# A minibinder for 7,8-dihydroneopterin aldolase

A glutamate on a target helix is the most distinctive residue of this site: a serine, a leucine and a lysine of the starting binder all converge on it. The target is 7,8-dihydroneopterin aldolase from FCB group bacteria, and the binder has 66 residues. Every structure and binding outcome here is a computed prediction, and none comes from an experiment.

Target sequence: MTDRLRLMNLVFHAYHGLLPEEERLGQRFEVDVELLLDLAAAGRADEPQLTVDYTDALALVEQIVTQRRFGLVEALAEALAEGIRQRFSTLEGVIIRVRKPNPPVATTFDGLEVEIERRWAPS

Starting binder: GELKAEDVEIRAIDKNGNELDVDVSELLEDAASLLSKTGLESYNLDPPPSYRKKGVVRFEVTVKRR

Predicted starting complex, target first:
Amino acid sequence: MTDRLRLMNLVFHAYHGLLPEEERLGQRFEVDVELLLDLAAAGRADEPQLTVDYTDALALVEQIVTQRRFGLVEALAEALAEGIRQRFSTLEGVIIRVRKPNPPVATTFDGLEVEIERRWAPS
Amino acid sequence: GELKAEDVEIRAIDKNGNELDVDVSELLEDAASLLSKTGLESYNLDPPPSYRKKGVVRFEVTVKRR
Repeated sequence: MTDRLRLMNLVFHAYHGLLPEEERLGQRFEVDVELLLDLAAAGRADEPQLTVDYTDALALVEQIVTQRRFGLVEALAEALAEGIRQRFSTLEGVIIRVRKPNPPVATTFDGLEVEIERRWAPS
Repeated sequence: GELKAEDVEIRAIDKNGNELDVDVSELLEDAASLLSKTGLESYNLDPPPSYRKKGVVRFEVTVKRR
């Protein structure tokens, strides 16, 4: 079992979606990020260099969600995973969840969620 | 048929469930187009940040009775 640092339920108003009206009106998006890494060394030594700076991760997620636009939530999730991989080379992987809680459909439900997991060979 | 801006109503709702008097005219055309394309008679539109600053937490978009 790999240790995790979780960023839970980041909330954005963003313009992703296939419908032009989604691109113009926007909607709420919710994002979870789980950074997969060994936290033991940082925790034992109390040294910030031995973990990831989660404020950098928060800023990166906001940048991708708010400054780029995708038709598919799957594409947004993939872009988030790739951005995190490039920024934090020491991670063993990442789990991304992207939610549209209020999609423009007739069904009454809590919305949709895509979850992806990407794991990497150590560099 | 296709819905126009005049065929839809948007109610701005605050955190207490009360209706706010907010200018929604810029949203009407896209809201009508969305209802037309989806076949929905109503839906909840998430407010952009400028409306959230005015206290809006939810827009109720509905097709007007004729």

The binder's first helix lies against target E21, R24 and L25. The following loop and strand cover target P104, V105 and A106, and binder residues 46 to 49 meet target H13, Q27, R28 and N102. All substitutions are in the binder, and each design is built on the running best, initially the starting sequence.

## D to Y at position 46, R to E at position 52

This variant is predicted to bind worse than the running best. Binder D46, in a loop, touches target Q27 and hydrogen bonds to N102 and the backbone of R28. Y46 still touches R28 but trades those bonds for one from its backbone to H13. Binder Y43 and N44 gain bonds to N102, while P49 leaves H13. Position 52 has no lasting contact either way.

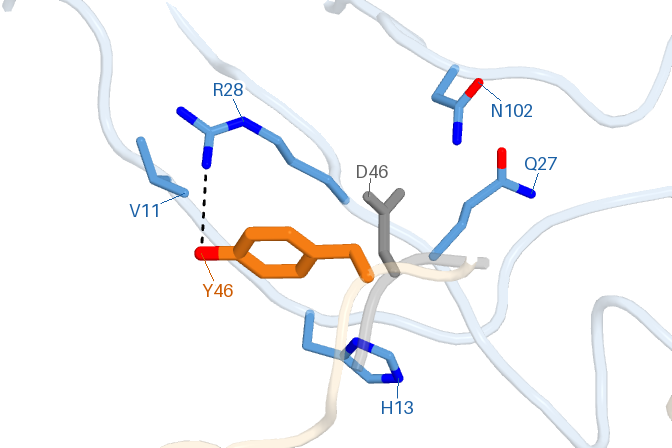
D to Y at position 46 near target H13, Q27, R28 and N102, with the old side chain gray, the new one orange and target residues blue. In every panel, a dashed line is a polar contact in that particular model; the text goes by what most predictions agree on, which may be fewer bonds.

## D to W at position 30, L to E at position 40

This pair is likely very detrimental to binding. Binder D30 forms a salt bridge with target R24, and L40 rests on target P104, V105 and A106. The variant cannot be placed reliably. Losing the bridge and bringing a charge to a nonpolar patch are both plausible causes.

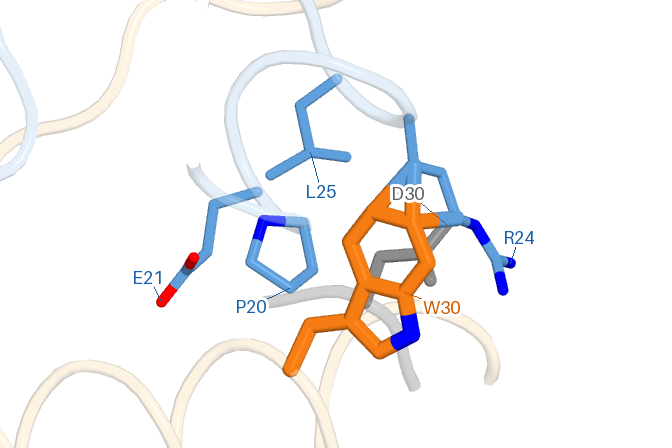
D to W at position 30, with target E21, R24 and L25.

## S to R at position 33, L to S at position 45

The computed verdict is a large loss. Binder S33 hydrogen bonds to target E21, and L45, on the second strand, leans on target L25. No dependable complex emerges, but arginine may crowd the first site, and serine offers little nonpolar surface to the second.

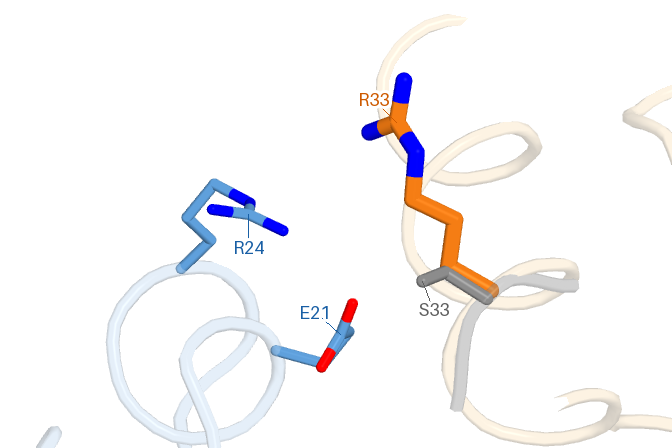
S to R at position 33, with target E21 and R24.

## L to E at position 40, D to T at position 46

The takeaway is that predicted binding deteriorates sharply. The binder's placement is uncertain. Glutamate presumably suits the nonpolar loop around target V105 poorly, and branched threonine may miss the hydrogen bonds that D46 makes.

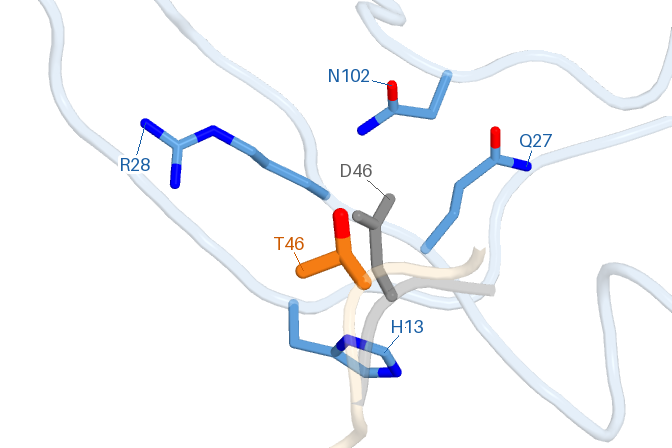
D to T at position 46, laid onto the running best's pose beside target H13, Q27, R28 and N102.

## K to R at position 37, D to E at position 46

Grafting these onto the running best loosens its modelled grip. Binder R37 keeps lysine's salt bridge to target E21 and also reaches L19 and P20. E46 touches target H13, Q27 and R28 but lacks aspartate's hydrogen bonds. Keeping both charges appears not to be enough.

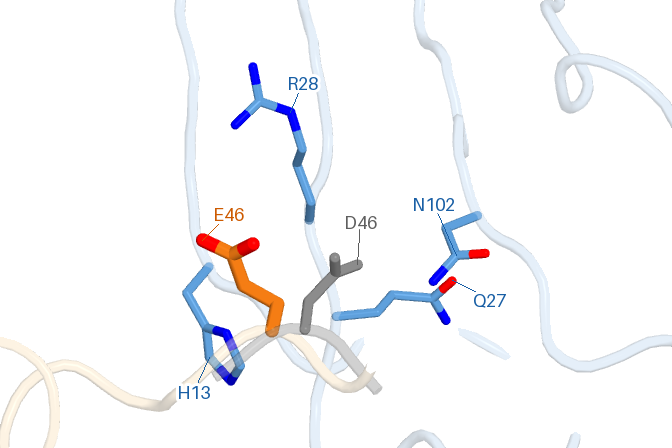
D to E at position 46, with target H13, Q27, R28 and N102.

## L to I at position 34, P to I at position 49

Set against the running best, this design is predicted to bind worse. Binder I34 touches target E21 and P104 as leucine does, but I49, in the second helix, gives up proline's contact with H13. Binder L40 also slips off P104, and D30 approaches the like-charged E21, suggesting a less comfortable fit.

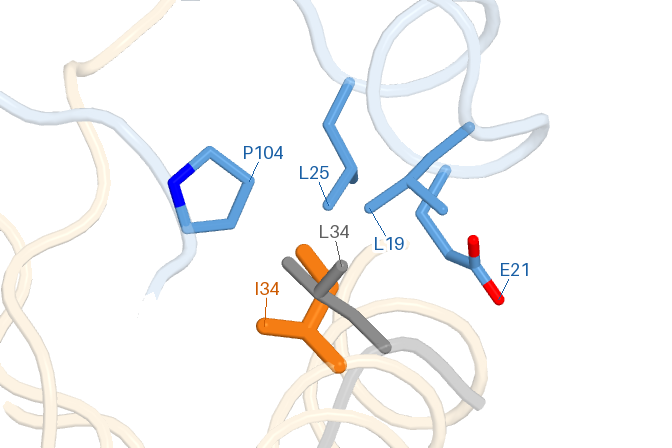
L to I at position 34, with target L19, E21, L25 and P104.

## L to D at position 27, D to P at position 46

These substitutions are expected to harm binding severely. Binder L27 only grazes target L25, whereas D46 makes hydrogen bonds that a proline side chain cannot. With no trustworthy arrangement to inspect, their effects cannot be separated.

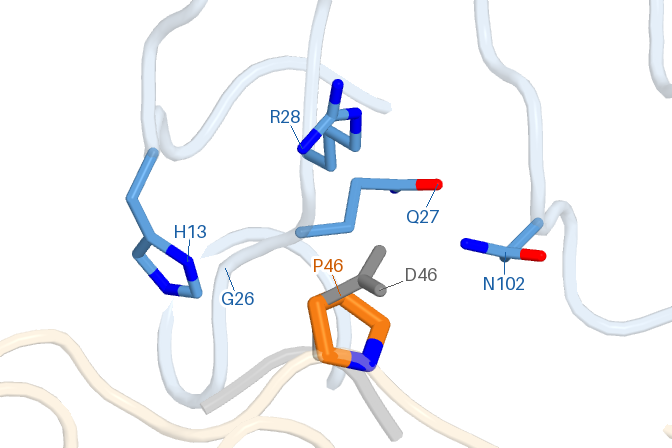
D to P at position 46, overlaid on the running best's pose near target H13, Q27, R28 and N102.

## D to Y at position 46, P to R at position 48

The predicted verdict is roughly neutral. Y46 again exchanges aspartate's bonds for a backbone bond to target H13. Binder R48 keeps proline's contact with H13 and adds a hydrogen bond to target Y15, while binder T38 reaches P104 and Y43 bonds to N102. Gains may offset losses. The starting sequence remains the running best.

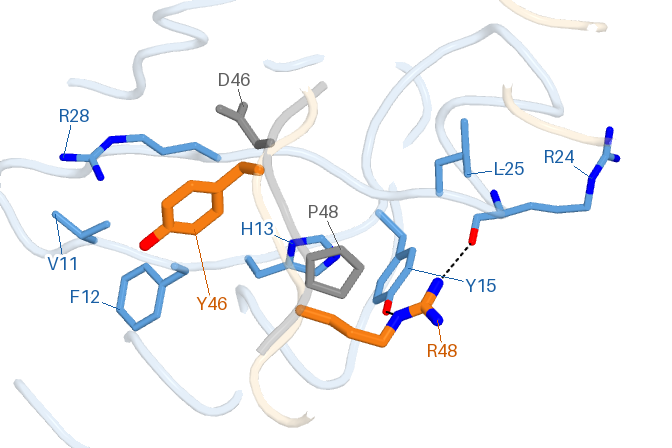
D to Y at position 46 and P to R at position 48, with target H13, Y15 and R28.

## P to S at position 48, K to R at position 53

The takeaway is that modelled binding improves. In the binder's loop, S48 touches target H13 just as proline does, and position 53 has no persistent contact before or after. The contacts do not explain the gain. Both substitutions are carried forward.

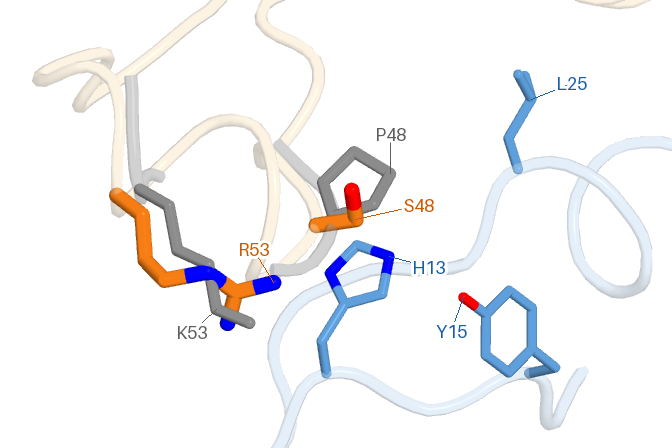
P to S at position 48 and K to R at position 53, with target H13, Y15 and L25.

## V to I at position 8, S to I at position 48

Adding this pair greatly loosens the predicted grip. Position 8, on the first strand, stays out of the interface. Binder I48 still touches target H13, but P49 no longer does, so the bulkier side chain may displace its neighbour.

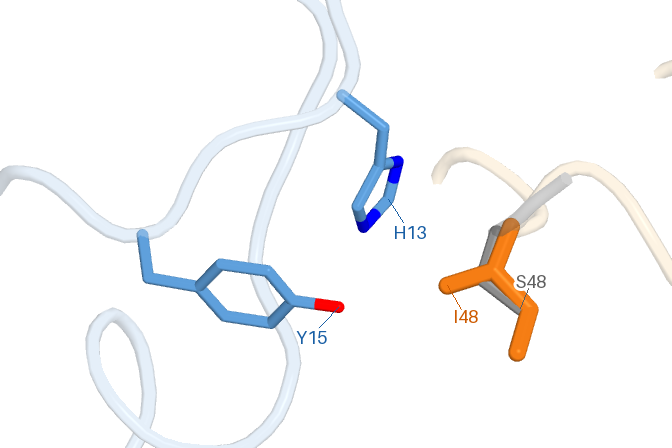
S to I at position 48, with target H13 and Y15.

## S to K at position 33, L to G at position 34

This variant's computed binding is far worse than the running best's. Binder S33 bonds to target E21, and L34 spans E21 and P104. The variant has no convincing placement. Glycine removes that spanning side chain and may weaken the helix, while lysine may be too long to replace serine.

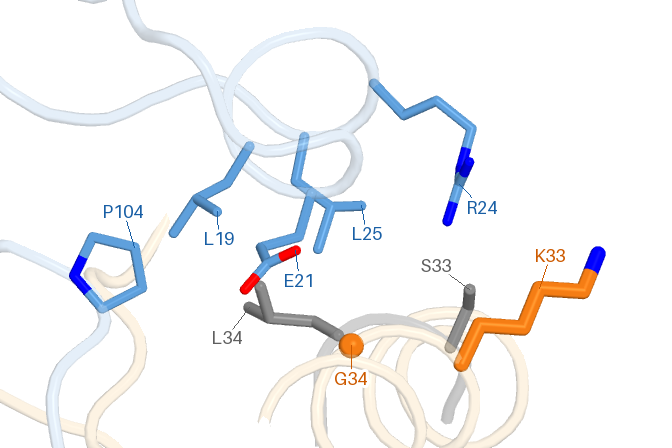
S to K at position 33 and L to G at position 34, with target E21, R24 and P104.

## D to R at position 46, P to G at position 47

This combination is likely highly detrimental to binding. Binder D46 lies against target R28, and the backbone of P47 bonds to H13. The new geometry is unresolved, but arginine could repel R28, and glycine could slacken the loop.

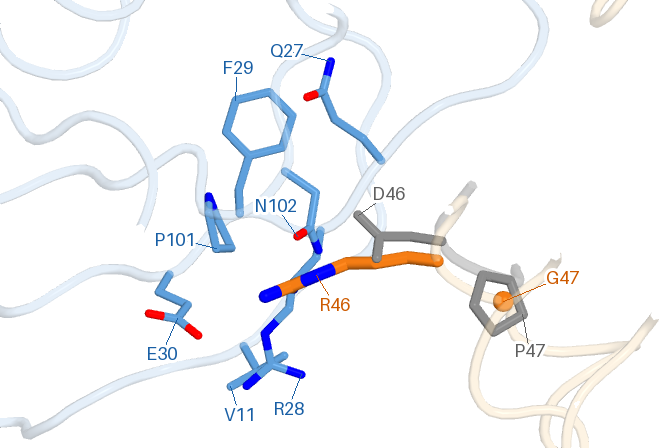
D to R at position 46 and P to G at position 47, laid onto the running best's pose by target Q27, R28 and N102.

## D to E at position 30, L to A at position 34

The modelled verdict is a heavy loss, with no reliable complex. Glutamate may misalign the salt bridge to target R24, and alanine is probably too short to span target E21 and P104 as leucine does.

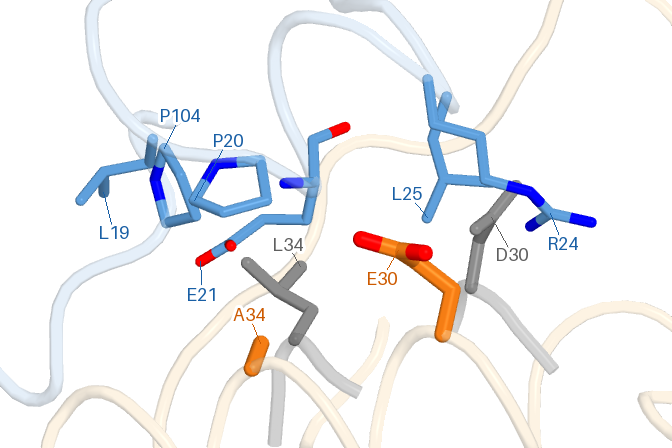
D to E at position 30 and L to A at position 34, with target E21, R24, L25 and P104.

## S to N at position 48, P to L at position 49

Here predicted binding deteriorates. Binder N48 keeps serine's contact with target H13, but L49 loses proline's. As with isoleucine at position 49, a larger nonpolar side chain seems a poor replacement for the compact ring.

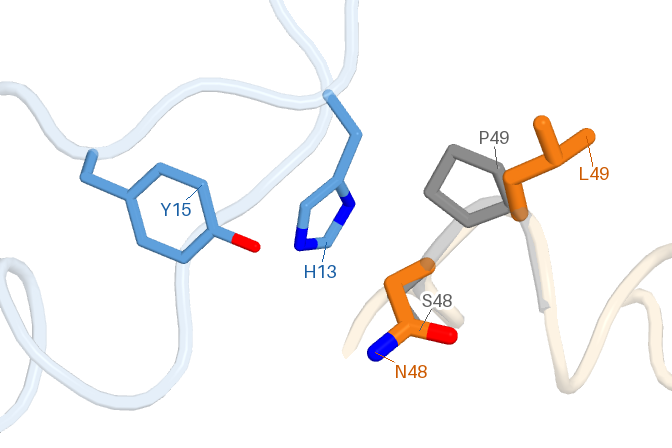
S to N at position 48 and P to L at position 49, with target H13 and Y15.

## E to P at position 26, L to M at position 40

Grafting these onto the running best improves its computed grip. Position 26, in the first helix, has no lasting target contact with either residue. Binder M40 covers target P104, V105 and A106 as leucine does. Flexible methionine may fit better, but neither substitution is tested alone. Both are carried forward.

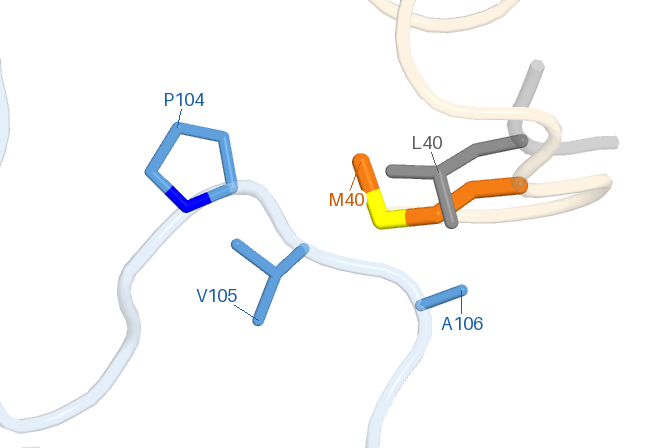
L to M at position 40, with target P104, V105 and A106.

## D to Q at position 30, D to Y at position 46

Compared with the running best, this design is predicted to bind far worse. In the running best, D46 now hydrogen bonds to target H13 and touches Q27 and R28. The variant cannot be positioned with confidence. Since Y46 is tolerated alongside R48, suspicion falls on neutral Q30, which cannot form a salt bridge with target R24, though either change may contribute.

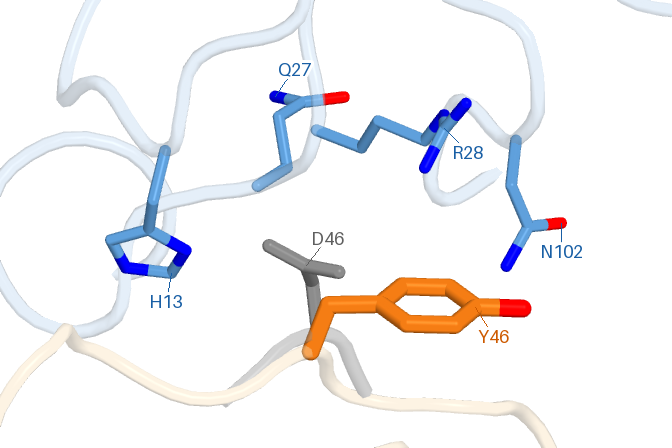
D to Y at position 46, overlaid on the running best's pose near target H13, Q27, R28 and N102.

## The best design and what the target favors

The best design carries E to P at position 26, L to M at position 40, P to S at position 48 and K to R at position 53. It is predicted to bind far better than the start, with a confidently modelled interface.

Final binder: GELKAEDVEIRAIDKNGNELDVDVSPLLEDAASLLSKTGMESYNLDPSPSYRRKGVVRFEVTVKRR

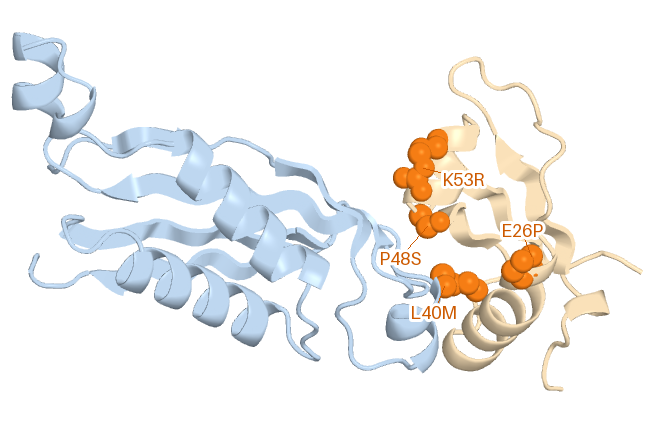
The final complex, with the target pale blue, the binder pale orange and the substituted side chains as orange spheres.

Because substitutions come in pairs, lessons about single positions are inferences. On the binder's first helix, the predictions favor aspartate at 30 for target R24, serine at 33 and lysine at 37 for target E21, and leucine at 34 between E21 and P104. They favor hydrophobic surface from binder M40 and Y43 on the target's P104 loop, and from L45 on target L25. Around target H13, they favor a short, hydrogen-bonding aspartate at 46, prolines at 47 and 49, and a small serine between them.

The predictions disfavor designs that put a negative charge at 40, shrink 34 or 45, place a long basic side chain at 33, or replace D30 or P49. No replacement of D46 comes with a predicted gain, even when its charge is kept.